Scientist: A tryptophan stands out at this site, beside a tyrosine and one helical turn from an arginine. The target is a DUF6455 domain-containing protein from Alphaproteobacteria.

Its sequence is: MMTGTTHKLGDTRRHYWLAVGMADISGADLQRALEEGRITHGDWAGMVERCRGCNWADGCDCWMQTQSAGEATVPRACPNAEMFDAVIGSQSDA

The starting minibinder is: SRRLSERARFRFLLYISLMSITGISYEDFKELVKAGRIDELSEEQREIYEQLREDFPEELEEFLA

Structure prediction before any mutation:
């Protein structure tokens, strides 16, 4: 255990791929949302940063591996669950 | 196979967009890398660069061209 060191945020590469994977599994079409201006690249970077603060990363990774692709509901333990739900919801209203 | 290339390019663009949050423009990043001045990147910027090299080598090469 490192003493006197604040616990660092999770690895950017790992959490980037976790966030991309969650979008794929939940059906959140990030490319379309960006193209239509419903989210920005800054919003995406914020989502990755928020994911890096997640205490459930190992569980998230394992859970995603048990899901069928497409229409899984984003778990509430995911810090980006509301953002993914909003992206998905805007796809249906269009 | 063309479809997979477009998906990888989109994911590359999503990854490289993280660079802009670190306070460097894509143009400045591109110039530093082409000049071999990796030492002038911040620790976070260098980490992203190294990850791009590992995960998106072809896309990165195209971007720097």
């Amino acid at each position: 255990m490192m003493t006197g060191t604040t616990h660092k945020l999770g690895d950017t590469r790992r959490h980037y791929w976790l966030a991309v994977g969650m979008a794929d599994i939940s059906g959140a079409d990030l490319q379309r949302a960006l193209e239509e201006g419903r989210i920005t690249h800054g919003d995406w970077a914020g989502m990755v940063e928020r994911c890096r603060g997640c205490n459930w990363a190992d569980g998230c990774d394992c859970w995603m591996q048990t899901q069928s692709a497409g229409e899984a509901t984003v778990p509430r333990a995911c810090p980006n669950a509301e953002m993914f739900d909003a992206v998905i919801g805007s796809q249906s209203d269009a | 196979s063309r479809r997979l290339s477009e998906r990888a390019r989109f994911r590359f663009l999503l990854y490289i967009s993280l660079m802009s949050i670190t306070g460097i423009s894509y143009e400045d990043f591109k110039e530093l890398v082409k000049a071999g001045r990796i030492d002038e990147l911040s620790e976070e910027q260098r980490e992203i660069y190294e990850q791009l090299r590992e995960d998106f080598p072809e896309e990165l090469e195209e971007f720097l061209a």

Colleague: Every structure and binding outcome here is computationally predicted, not measured. Those three target residues are W17, Y16 and R13, and the binder meets them mainly with its first and third helices.

Scientist: In the binder's first helix, Y15 lies against target R13 and Y16, and S17 against target H41. What about Y to K at position 15 with S to T at position 17?

Colleague: That mutant is predicted to bind far more weakly, with no reliable placement. Lysine may be repelled by target R13, but the two mutations cannot be separated.

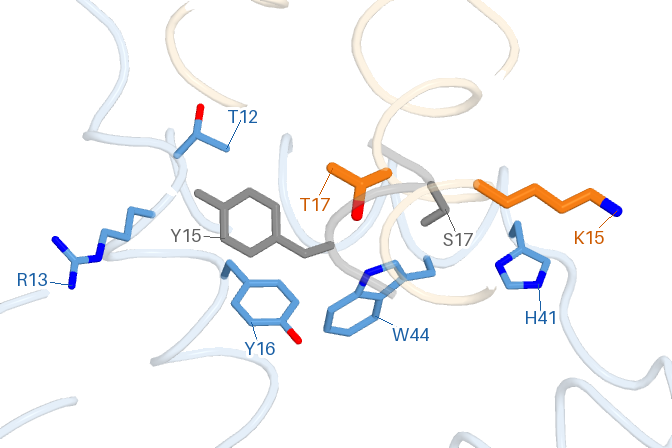
Y to K at position 15 and S to T at position 17, overlaid on the earlier pose, with old side chains gray, new ones orange, and target residues including R13, Y16 and H41 blue. These views use one predicted model apiece and draw its polar contacts as dashes; only those that persist from model to model count as bonds in the text.

Scientist: Binder L14 touches target Y16 and W44, with a backbone hydrogen bond to the latter. What does L to Y at position 14 do?

Colleague: It is expected to reduce affinity greatly. No convincing complex emerges, perhaps because the ring cannot fit between those aromatics.

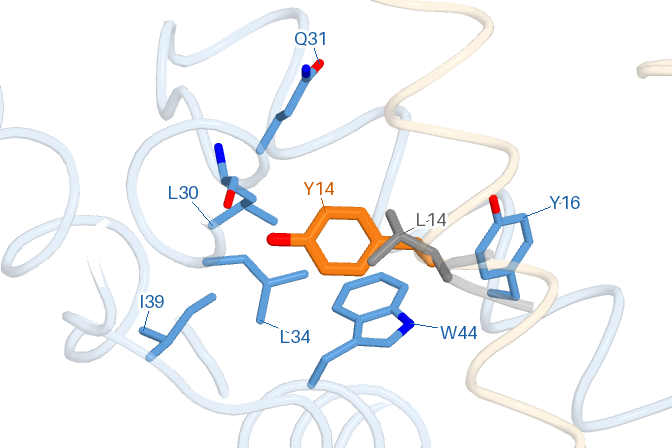
L to Y at position 14, near target Y16, L34 and W44.

Scientist: And Y to A at position 15, removing the ring beside target R13 and Y16?

Colleague: This is predicted to bind more tightly and becomes the working design. A15 still touches target Y16, while binder Q51 gains packing against Y16 and binder D55 against W17. The smaller residue probably lets the third helix settle closer.

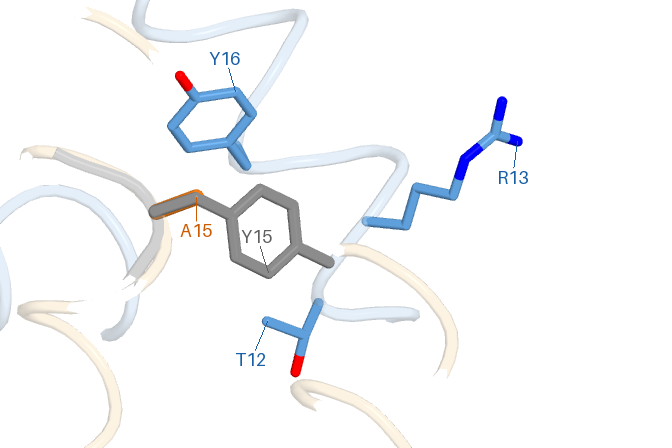
Y to A at position 15, near target T12, R13 and Y16.

Scientist: Binder F12 only grazes target Y16. How about F to L at position 12?

Colleague: The mutant is expected to be a much weaker binder. Leucine grazes Y16 too, but among other shifts, binder R11 loses its salt bridge to target D24, and binder Q51 leaves Y16. The phenylalanine may support the binder's own fold.

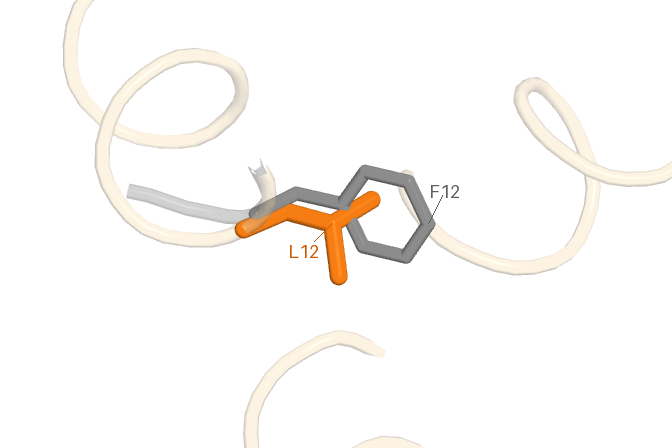
F to L at position 12, with no target residue close enough to draw.

Scientist: Besides that salt bridge, binder R11 lies along target W17 and V20 and makes a backbone hydrogen bond to Y16. What of R to Y at position 11?

Colleague: It is predicted to bind more weakly. Tyrosine keeps the backbone bond and V20 but loses D24 and W17, suggesting that arginine's charge and long stem both matter.

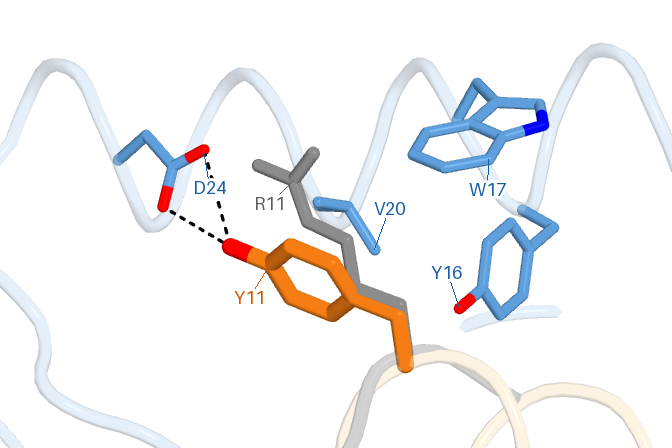
R to Y at position 11, near target W17, V20 and D24.

Scientist: Binder F10 nestles against target L30, Q31 and L34. Suppose F to H at position 10 accompanies R to F at position 11, replacing D24's partner again?

Colleague: Together they are expected to reduce affinity sharply. The binder has no dependable pose. Polar histidine may suit the leucines poorly, and phenylalanine cannot form a salt bridge, though neither effect is isolated.

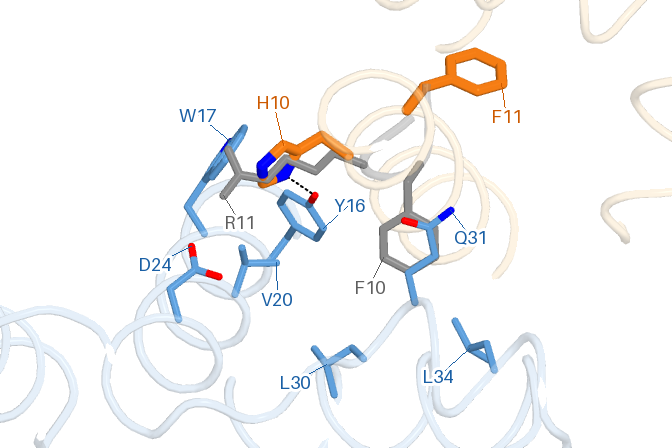
F to H at position 10 and R to F at position 11, near target W17, D24, L30 and L34.

Scientist: Binder I21 rests on target A45. What happens with I to L at position 21?

Colleague: Predicted affinity is about unchanged, so isoleucine stays. Leucine makes the same contact, apparently adding nothing.

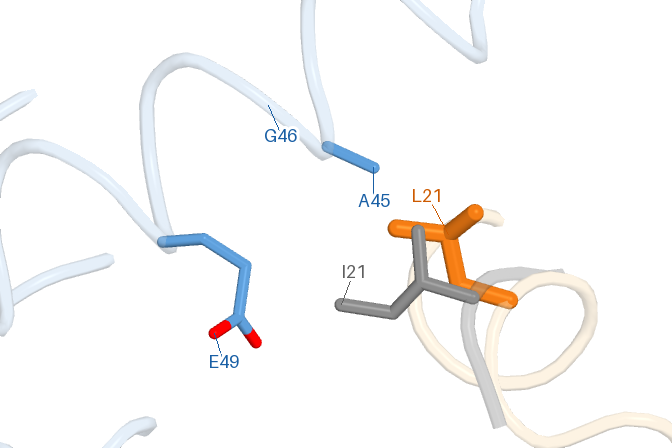
I to L at position 21, near target A45, G46 and E49.

Scientist: In the third helix, binder E44 forms a salt bridge with target R52. And E to M at position 44?

Colleague: It is predicted to bind about as tightly, and is not kept. Methionine merely brushes target T12 and R52, so that bridge seems dispensable.

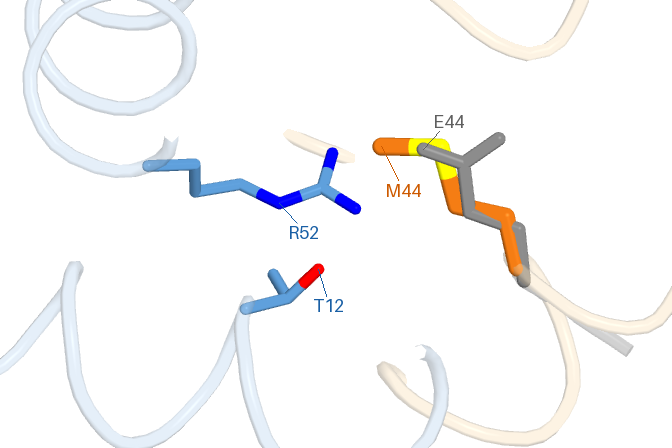
E to M at position 44, near target T12 and R52.

Scientist: What about I to Y at position 21, beside target A45, with E to R at position 31, a second-helix site lacking steady target contact?

Colleague: The pair is expected to enhance affinity, and both enter the working design. Y21 spreads across target H41, G42 and A45 and hydrogen-bonds to G42's backbone. R31 makes no lasting contact, so the broad ring is the likelier cause, though R31 could contribute.

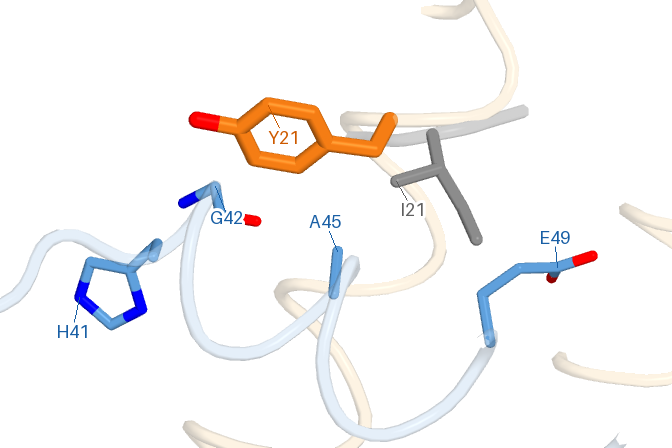
I to Y at position 21, near target H41, G42 and A45.

Scientist: Binder Q51 touches target R13 and Y16. How does Q to L at position 51 fare?

Colleague: This mutant is predicted to bind far more tightly and becomes the working design. Leucine keeps both contacts and adds target W17, while binder E47 gains a salt bridge to target R52. A nonpolar side chain probably suits the aromatic patch better than an amide, which is costly to strip of water.

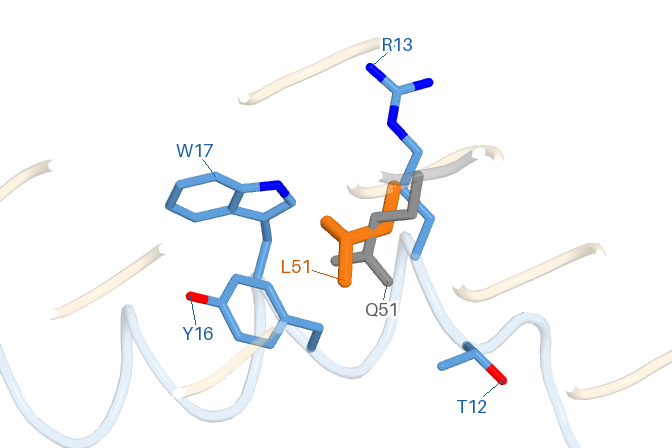
Q to L at position 51, near target R13, Y16 and W17.

Scientist: Binder E54 leans on target R13. What follows from E to M at position 54?

Colleague: Affinity is expected to hold steady, and glutamate stays. Methionine also leans on R13, suggesting the charge is optional.

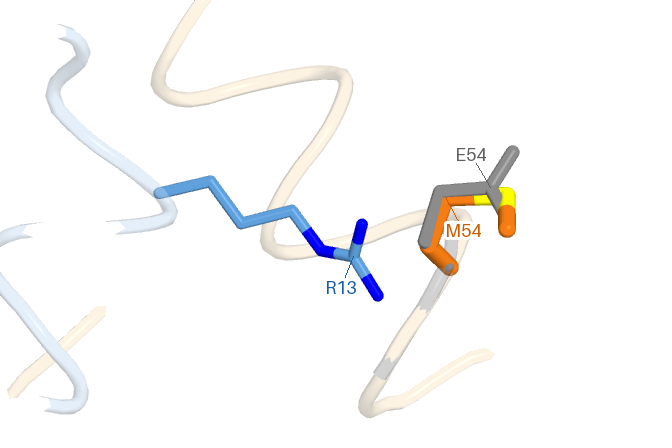
E to M at position 54, beside target R13.

Scientist: Binder D55 forms a salt bridge with target R13, and both touches and hydrogen-bonds to W17. What about D to E at position 55?

Colleague: That is expected to be a far weaker binder. Glutamate keeps the bridge and packing, but the W17 hydrogen bond disappears, as does binder E47's bridge to target R52. One extra methylene probably misplaces the carboxylate.

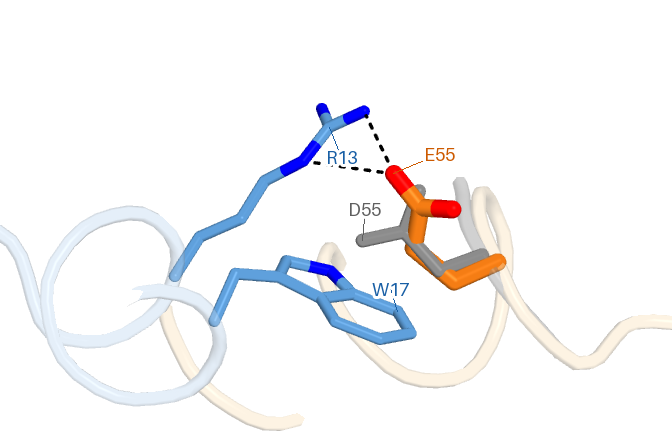
D to E at position 55, near target R13 and W17.

Scientist: Binder E47 also sits near the like-charged target D11, and touches and hydrogen-bonds to T12. Suppose E to Q at position 47 joins D to V at position 55, beside target R13 and W17?

Colleague: The mutant is predicted to bind much more weakly. Q47 touches D11 and keeps the bond to T12's backbone, but loses R52. V55 retains only packing against W17. Lost polar pairings are a plausible cause, with each mutation's share unknown.

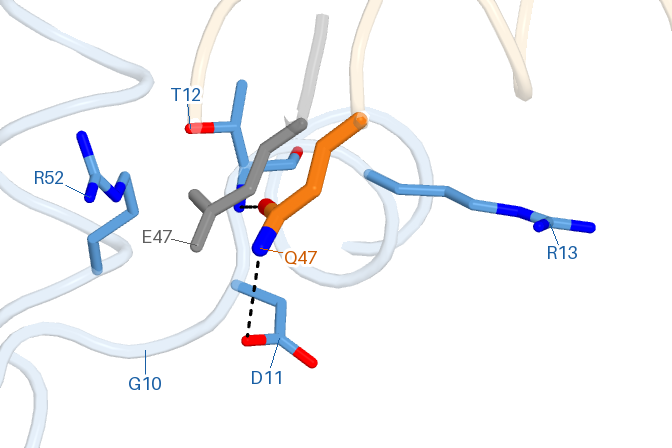
E to Q at position 47, near target D11, T12 and R52.

Scientist: And E to I at position 44, where the glutamate pairs with target R52?

Colleague: Expected affinity is much the same, so the working design stands. Isoleucine touches target T12 instead, again suggesting that this bridge matters little.

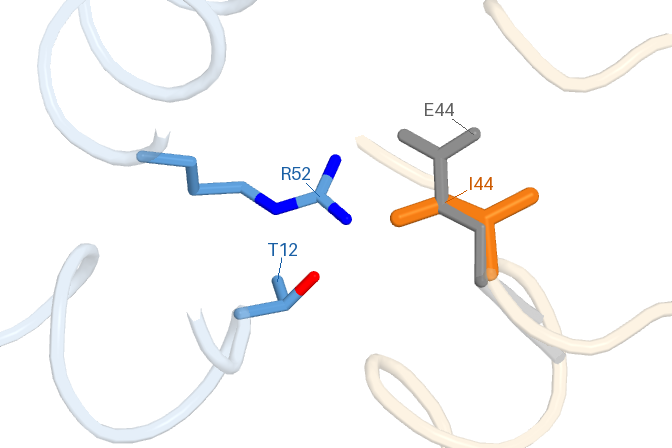
E to I at position 44, near target T12 and R52.

Scientist: What if F to T at position 10, against target L30, Q31 and L34, comes with D to E at position 55, against R13 and W17?

Colleague: They are expected to reduce affinity greatly. Threonine touches and hydrogen-bonds to Q31 but loses both leucines, and E55 again lacks the W17 hydrogen bond. Since E55 alone carries a large predicted penalty, threonine's cost is unclear.

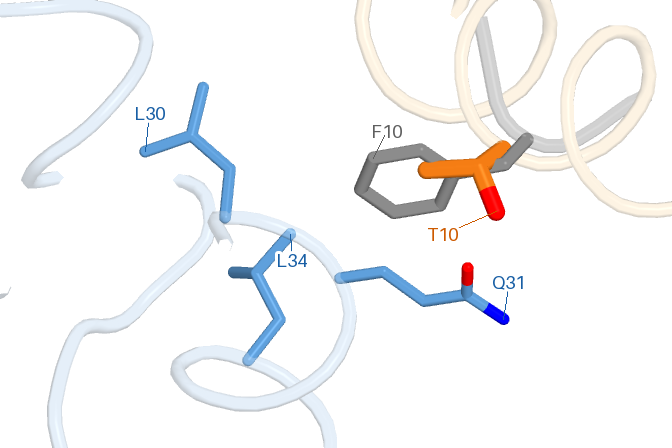
F to T at position 10, near target L30, Q31 and L34.

Scientist: How about E to L at position 54, where the glutamate lies against target R13?

Colleague: It is expected to be a comparable binder and is not adopted. Leucine preserves that contact, as methionine does, so packing alone seems sufficient.

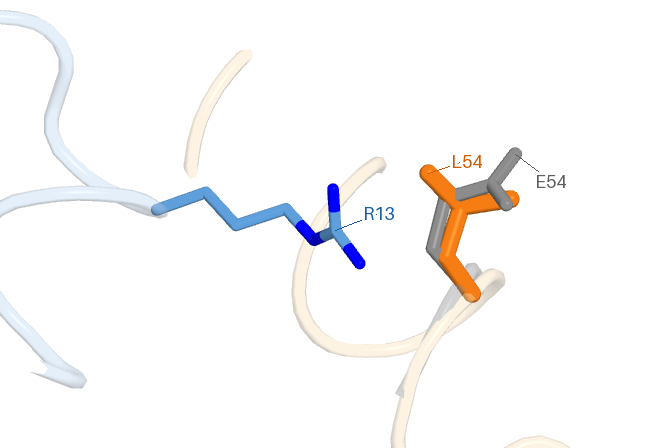
E to L at position 54, beside target R13.

Scientist: Binder Y21 covers target H41, G42 and A45 and bonds to G42's backbone. What does Y to F at position 21 do?

Colleague: It is predicted to bind about equally well, and tyrosine stays. Phenylalanine covers the same residues without the hydrogen bond, so the ring probably matters more than the hydroxyl.

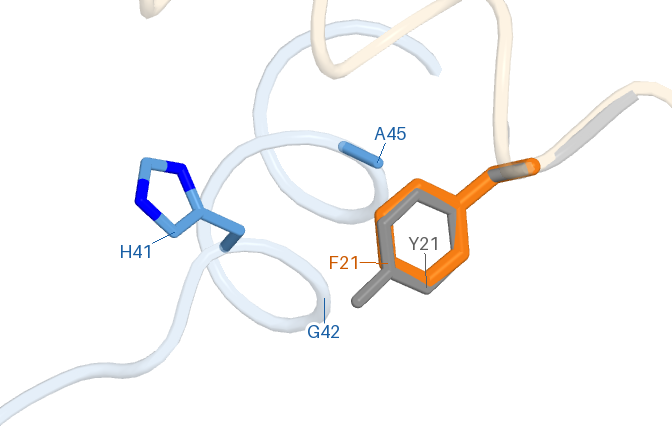
Y to F at position 21, near target H41, G42 and A45.

Scientist: Which design comes out best overall?

Colleague: The one with Y to A at position 15, I to Y at position 21, E to R at position 31 and Q to L at position 51. It is predicted to bind far more tightly than the start, with a confidently modelled interface.

Its sequence is: SRRLSERARFRFLLAISLMSYTGISYEDFKRLVKAGRIDELSEEQREIYELLREDFPEELEEFLA

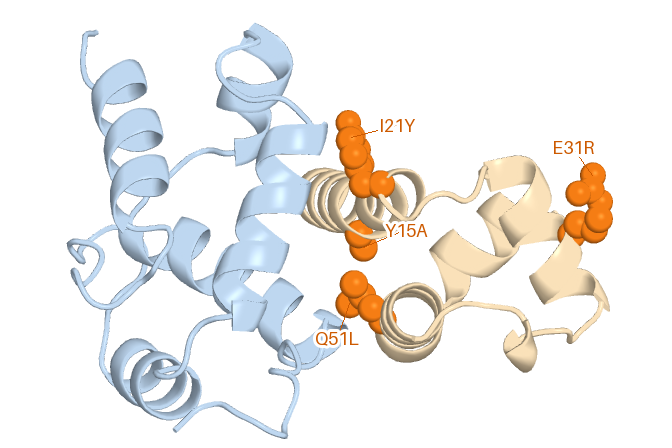
The final complex, with the target pale blue, the binder pale orange, and side chains that differ from the start as orange spheres.

Scientist: So what does this target want from a binder?

Colleague: Around target R13, Y16 and W17, the predictions favor a small residue at binder position 15, leucine at 51, and aspartate at 55 to pair with both R13 and W17. Along the first helix, they favor arginine at 11 for target D24, leucine at 14 against Y16 and W44, and probably an aromatic ring at 21. Binder F10 on the target's leucines and E47 at target T12 and R52 look worth keeping, though neither is changed alone. Positions 44 and 54 tolerate nonpolar replacements without gain.

The predictions argue against a bulky ring at 14 or 15, an aromatic at 11, a longer acid at 55, and swapping binder F12 for leucine, even though it hardly meets the target.